The starting design was a 123-residue nanobody modelled against a helix and a neighbouring strand edge of its target, an acetolactate synthase 3 regulatory subunit domain protein from Maricaulaceae. All structures and binding changes were computed, and none was confirmed by measurement.

Target sequence: MTDTIEIAFRPAEGSVLRLIGLVERRGFEVRGLDLPAMRPDADARLKLSVRSREPGRSLETLGAQIARTHGVIGVQTRPAQAIAEGAS

Starting design: QVQLVESGGGLVQAGGSLRLSCAASGFISSNSTSGWYRQAPGKEREFVAAINRFDGYTYYADSVKGRFTISRDNAKNTVYLQMNSLKPEDTAVYYCAVARWYLPRGTGRYDYWGQGTQVTVSS

The predicted pose of the binder on its target:
Amino acid sequence: MTDTIEIAFRPAEGSVLRLIGLVERRGFEVRGLDLPAMRPDADARLKLSVRSREPGRSLETLGAQIARTHGVIGVQTRPAQAIAEGAS
Amino acid sequence: QVQLVESGGGLVQAGGSLRLSCAASGFISSNSTSGWYRQAPGKEREFVAAINRFDGYTYYADSVKGRFTISRDNAKNTVYLQMNSLKPEDTAVYYCAVARWYLPRGTGRYDYWGQGTQVTVSS
């Protein structure tokens, strides 16, 4: 089970690599990546499956850090251990 | 789903104050943003204020800075808009909104909207 982060952003040179690098630098291992084809005149989405390399790292804190990155429009985080009462 | 109910609107003289409330029912994650928008007749809906649930960071439209204050009570699932020094141009229907995203500028895609509450400021 992995945590999921979805990032909405305005594409610019190096945006995707910068976002992935931030996640890794904050101690999360990227386990999966989904990036639909980007268009220069439209917002883009990057979905990452991640796992903290050490216990106790906050996914919500990572989400807030990503949100402050240039070009980011919004961030949605989803913990791997979402409560079984129908969260998706 | 999330349902939003605004209250606290009404008629007030210029220079007066009102406090709007937005009660949410349903689950709202910690990485969400609550906001207020307003729409005057014949105009487009415009951003007023927003607050991020996780860290409490606030954002204001330039037209309301210094006069309006947004706040939250996460335990009650409620967001407030304190409106001071009201002007006739503040007359509008005020809408509460919630995004299931951390919105770094307070504006963007809001997922849930209330039905609105009327604020009328007489001169």
């Amino acid at each position: 089970m992995t945590d999921t982060i979805e990032i909405a952003f305005r594409p610019a040179e190096g945006s995707v690599l910068r976002l992935i690098g931030l996640v890794e630098r904050r101690g999360f291992e990227v386990r999966g990546l989904d990036l639909p084809a980007m268009r220069p005149d439209a917002d883009a989405r990057l979905k990452l499956s991640v796992r903290s390399r050490e216990p106790g790292r906050s996914l919500e804190t990572l989400g807030a850090q990503i949100a402050r990155t240039h070009g980011v429009i919004g961030v949605q985080t989803r913990p791997a251990q979402a409560i079984a009462e129908g969260a998706s | 789903q999330v349902q939003l109910v605004e209250s606290g609107g009404g008629l007030v003289q210029a220079g007066g104050s009102l406090r709007l409330s937005c009660a949410a029912s349903g689950f709202i994650s910690s990485n969400s943003t609550s906001g207020w928008y307003r729409q005057a007749p014949g105009k487009e809906r415009e951003f007023v204020a927003a607050i991020n649930r996780f860290d409490g960071y606030t954002y204001y439209a330039d037209s309301v800075k210094g006069r309006f204050t947004i706040s939250r009570d996460n335990a009650k699932n409620t967001v407030y808009l304190q409106m001071n020094s009201l002007k006739p141009e503040d007359t509008a229907v005020y809408y509460c909104a919630v995004a299931r995203w951390y919105l770094p500028r307070g504006t963007g895609r809001y997922d849930y909207w209330g039905q609105g509450t009327q604020v009328t400021v007489s001169s």

Residues are numbered sequentially along each chain, not by an antibody scheme. The binder's CDR3 lay along the strand, where the backbones of Arg100 and Tyr102 hydrogen-bonded to target Gln76 and Val75, respectively. Between them, Trp101 covered target Glu6, Ala8, Gly74, Val75 and Gln76. Tyr102 also rested on target Ala64 and Ala67, and Pro104 on target Ala67 and Ile73.

On the helix, Phe54 of CDR2 sat against target Glu60, Thr61 and Ala64, while Asp55 formed a salt bridge with target Arg68. Asn31 of CDR1 touched target Glu60 and hydrogen-bonded to target Thr77. Each step was made on the current lead, the best design up to that point.

## Step 1: Ser30Leu/Arg100Lys

For predicted binding, Ser30Leu/Arg100Lys was very harmful. Ser30 had only grazed target Glu60, and Arg100 had made a backbone hydrogen bond to target Gln76. The variant could not be placed reliably on the target, so neither change could be singled out.

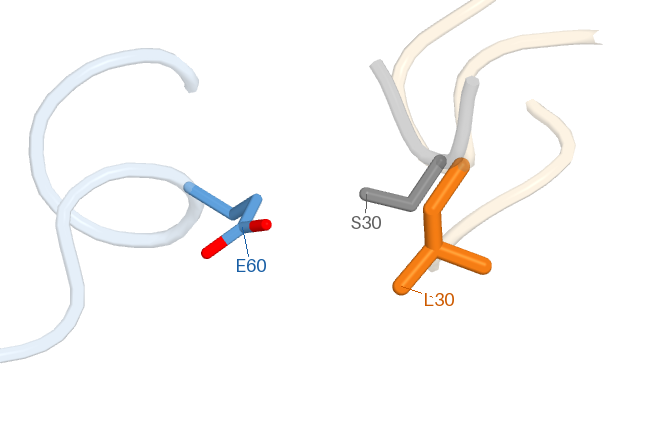
Ser30Leu laid onto the earlier pose near target Glu60, with the old side chain gray, the new one orange and target residues blue. Here and below, any dashes link polar atoms that lie close in one sampled model; the text follows the consensus of the predictions, so the two can differ.

## Step 2: Phe54Arg

The Phe54Arg variant was set against the current lead, and its computed binding was far inferior. The ring had lain across target Glu60, Thr61 and Ala64, whereas arginine gave no dependable pose. This patch probably suited a flat, nonpolar group better than a flexible, charged one, despite the nearby glutamate.

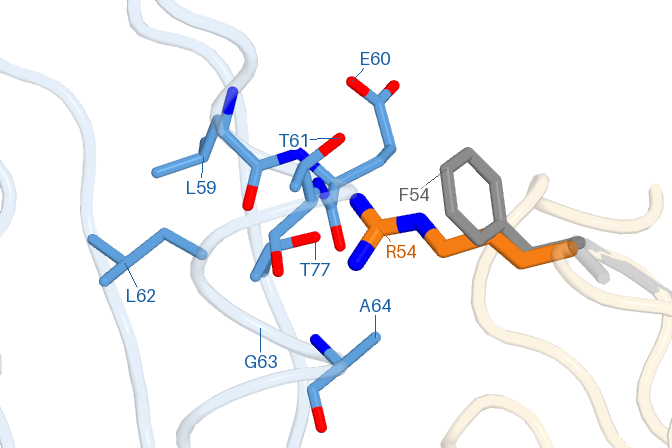
Phe54Arg on the earlier pose, beside target Glu60, Thr61 and Ala64.

## Step 3: Trp101Phe

In the model, Trp101Phe looked like a large setback. Tryptophan had spanned two target strands, from Glu6 and Ala8 to Gly74 through Gln76, and with phenylalanine the binder's position became uncertain. A single ring may have been too small to bridge them.

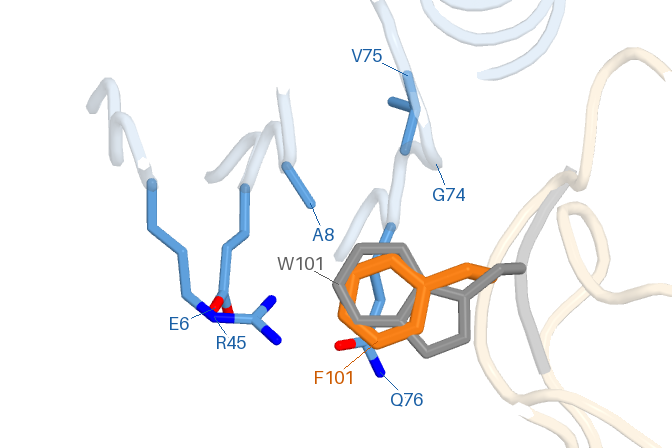
Trp101Phe among target Glu6, Ala8, Arg45 and Gly74 through Gln76.

## Step 4: Arg100Lys/Trp101Asn

Had the binder taken on Arg100Lys/Trp101Asn, the expected result would have been a severe loss of binding. No credible complex emerged. Lysine kept the charge beside target Gln76, so losing the broad ring over the strands seemed the likelier cause, although the changes were not separated.

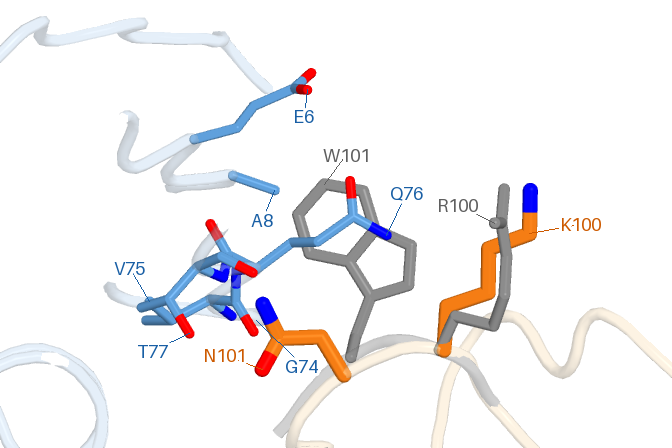
Arg100Lys/Trp101Asn on the earlier pose, with target Glu6, Ala8 and Gly74 through Thr77.

## Step 5: Asp55Phe/Pro104Gln

The predicted effect of Asp55Phe/Pro104Gln on binding, judged against the current lead, was a large reduction. It removed both the charge paired with target Arg68 and the proline resting on target Ala67 and Ile73, leaving the pose unresolved. Proline may also have stiffened CDR3, but either change could have been responsible.

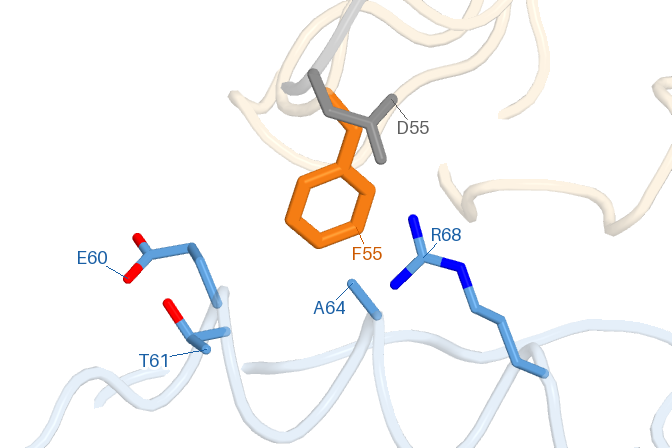
Asp55Phe on the earlier pose, near target Ala64 and Arg68.

## Step 6: Arg100Tyr

For modelled binding, Arg100Tyr was harmful, though less so than the preceding changes. The backbone hydrogen bond to target Gln76 persisted, so the contacts did not explain the decline. The starting design remained the current lead.

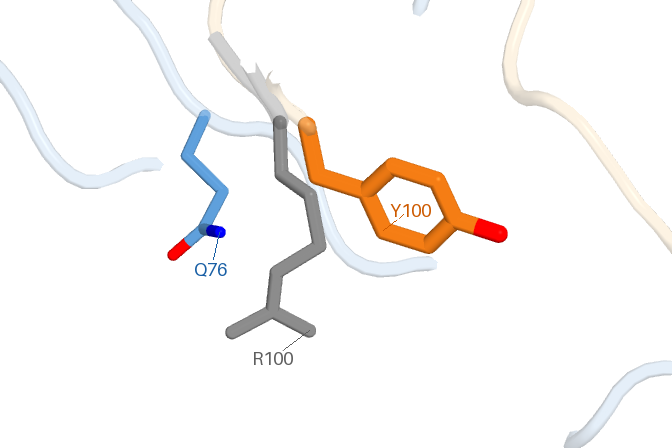
Arg100Tyr beside target Gln76.

## Step 7: Arg109Trp

Set against the current lead, Arg109Trp was superior in predicted binding. Arginine at this CDR3 position had made no lasting contact, whereas tryptophan settled on target Ala8 and Ile73. Covering these nonpolar side chains plausibly supplied the gain. Binder Asn31 also acquired a hydrogen bond to the backbone of target Glu60. The change was carried forward.

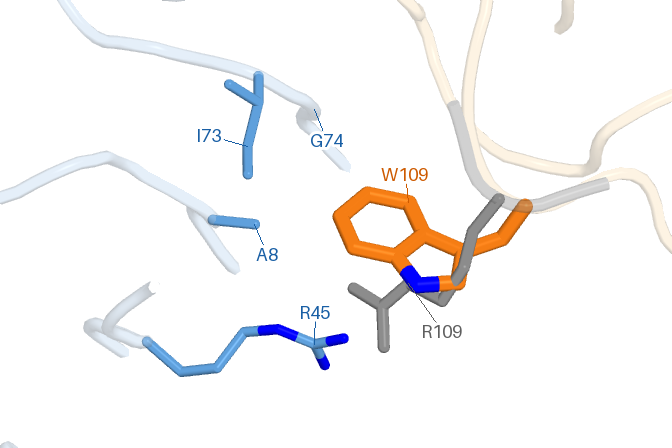
Arg109Trp with target Ala8, Arg45, Ile73 and Gly74.

## Step 8: Phe54Asp/Arg100Asn

Phe54Asp/Arg100Asn looked like a major setback in the calculations, and it yielded no trustworthy pose. Aspartate removed the ring from the helix and may have been repelled by target Glu60. Any contribution from the change at position 100, beside target Gln76, could not be separated.

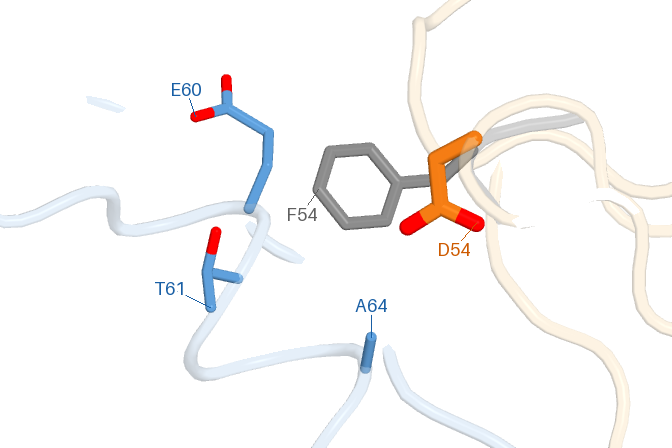
Phe54Asp on the earlier pose, facing target Glu60, Thr61 and Ala64.

## Step 9: Ser30Ala/Arg100Glu

When the binder took on Ser30Ala/Arg100Glu, the result was an improvement in predicted binding. Ala30 rested against target Glu60, which serine had only brushed, and Glu100 retained the backbone hydrogen bond to target Gln76. The closer fit or the charge reversal could have helped, but neither was tested alone. Both changes entered the current lead.

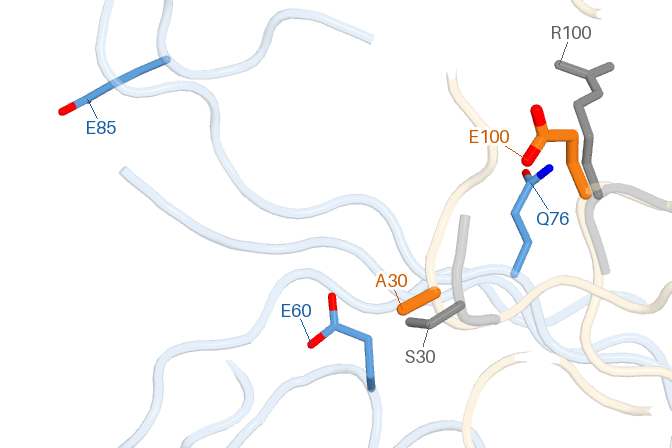
Ser30Ala/Arg100Glu with target Glu60, Gln76 and Glu85.

## Step 10: Asn31His/Asp55Tyr

The computed effect of Asn31His/Asp55Tyr on binding was a steep reduction. Asn31 had linked the backbone of target Glu60 to target Thr77 through hydrogen bonds, and Asp55 had paired with target Arg68. The variant found no reliable placement, perhaps because bulkier rings could not reproduce these short polar links.

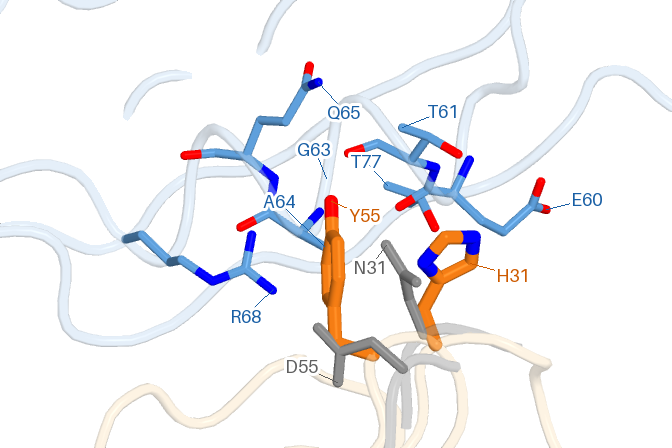
Asn31His/Asp55Tyr on the earlier pose, near target Glu60, Ala64, Arg68 and Thr77.

## Step 11: Thr33Ser

For predicted binding, Thr33Ser was inconsequential, and it was not kept. Neither residue at this CDR1 position engaged the target consistently. The salt bridge from binder Asp55 to target Arg68 disappeared without evident cost, suggesting that it contributed little.

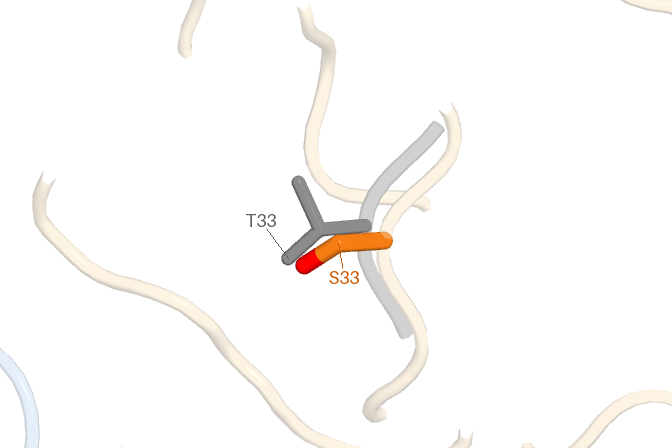
Thr33Ser, with no target residue close enough to be drawn.

## Step 12: Phe54Ala

Compared with the current lead, Phe54Ala was far inferior in modelled binding. Alanine kept none of the ring's steady contacts with target Glu60, Thr61 and Ala64. Because it introduced no charge, the result suggested that the ring's coverage of the helix mattered in itself.

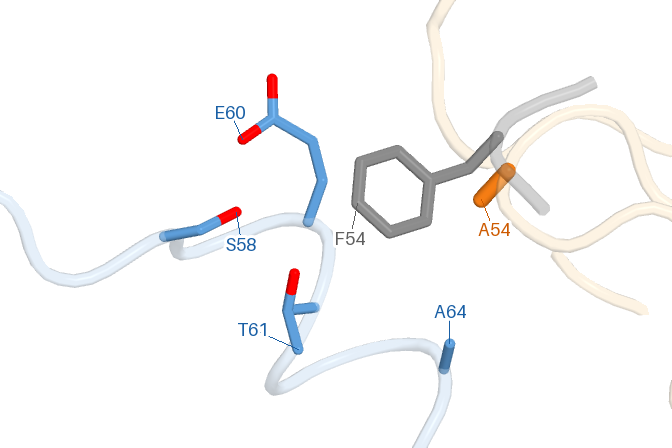
Phe54Ala with target Ser58, Glu60, Thr61 and Ala64.

## Step 13: Arg53Asn/Leu103Phe

Arg53Asn/Leu103Phe looked like an improvement in the model. Leu103 had only skimmed target Ile73 and Gly74, whereas phenylalanine lay against Gly74, where the lack of a side chain can let a ring approach the backbone. Binder position 53 made no persistent contact before or after, although an indirect effect remained possible. Both changes were carried forward.

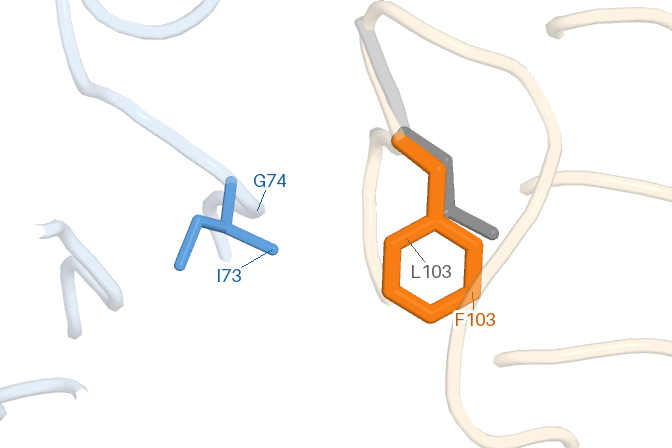
Leu103Phe beside target Ile73 and Gly74.

## Step 14: Phe103Lys

Had the binder adopted Phe103Lys, the expected result would have been a large loss of binding. Lysine gave up the contact with target Gly74 and scarcely reached target Ile73. The binder shifted, Tyr102 lost a hydrogen bond it had by then formed with target Arg68, and Trp109 left target Ala8. The ring therefore appeared to help seat CDR3.

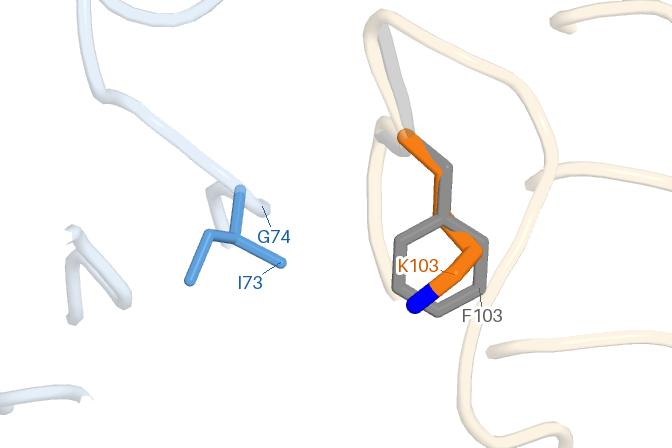
Phe103Lys beside target Ile73 and Gly74.

## Step 15: Trp101Phe

The predicted effect of Trp101Phe on binding, judged against the updated lead, was again a large reduction. Tryptophan now covered target Glu6, Arg45 and Gly74 through Gln76, and phenylalanine gave no convincing pose. The contacts gained elsewhere apparently could not compensate for the smaller ring.

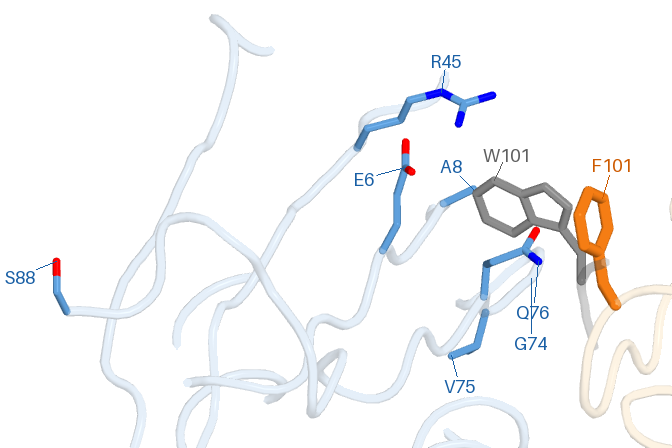
Trp101Phe with target Glu6, Ala8, Arg45 and Gly74 through Gln76.

## Step 16: Asn31Tyr/Asn52Trp

For computed binding, Asn31Tyr/Asn52Trp was severely harmful. Asn31 had hydrogen-bonded to target Glu60 and Thr77, and Asn52 of CDR2 to target Arg68. Large aromatics may have crowded these polar sites, but the variant's placement was too uncertain to tell.

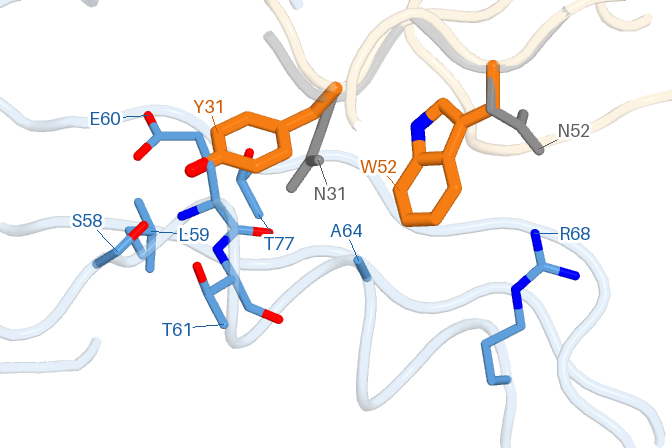
Asn31Tyr/Asn52Trp on the earlier pose, near target Glu60, Arg68 and Thr77.

## Step 17: Phe27Pro/Trp101Tyr

Set against the current lead, Phe27Pro/Trp101Tyr was far inferior in predicted binding and had no well-defined pose. Phe27 had touched target Glu85, and proline may have distorted CDR1. Tyrosine probably covered less of the target strands than Trp101 had, though the two effects were not isolated.

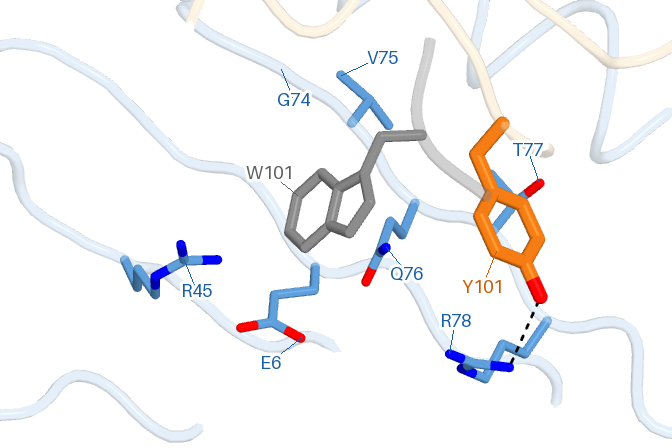
Trp101Tyr with target Glu6, Arg45 and Gly74 through Arg78.

## The final design and the target's preferences

The best design was that of step 13, carrying Ser30Ala/Arg53Asn/Arg100Glu/Leu103Phe/Arg109Trp. Its interface was modelled with confidence, and its predicted binding was far better than that of the starting design.

Final design: QVQLVESGGGLVQAGGSLRLSCAASGFISANSTSGWYRQAPGKEREFVAAINNFDGYTYYADSVKGRFTISRDNAKNTVYLQMNSLKPEDTAVYYCAVAEWYFPRGTGWYDYWGQGTQVTVSS

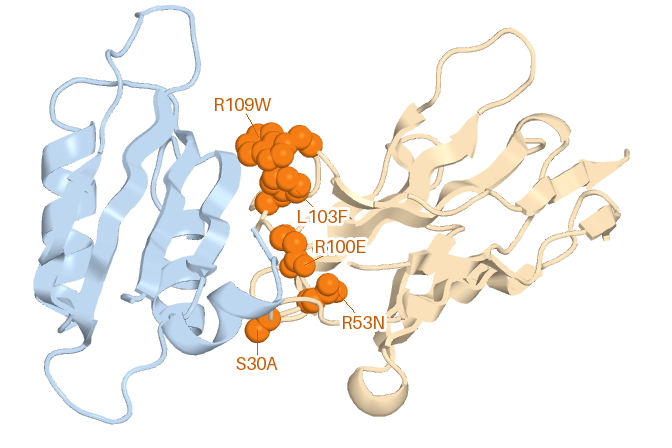
The final complex, with the target pale blue, the binder pale orange and side chains that differ from the start as orange spheres.

The predictions favored aromatic coverage of the target's helix and strands: phenylalanine at binder position 54 over Glu60, Thr61 and Ala64, tryptophan at 101 across the strands, phenylalanine at 103 on Gly74, and tryptophan at 109 on Ala8 and Ile73. Binder Tyr102 and Pro104 completed this surface, and backbone hydrogen bonds tied CDR3 to target Val75 and Gln76.

Around that core, the favored design kept compact asparagines at 31 and 52, and combined alanine at 30 with glutamate at 100. Target Arg68 was held by hydrogen bonds from binder Asn52, Tyr59, Tyr102 and the Pro104 backbone, with Tyr57 alongside, while the original salt bridge appeared dispensable. The predictions argued against a smaller residue at 101, a small or charged one at 54, lysine at 103 and tyrosine at 100. On the weaker evidence of paired changes, they also disfavored bulky rings at 31, 52 and 55.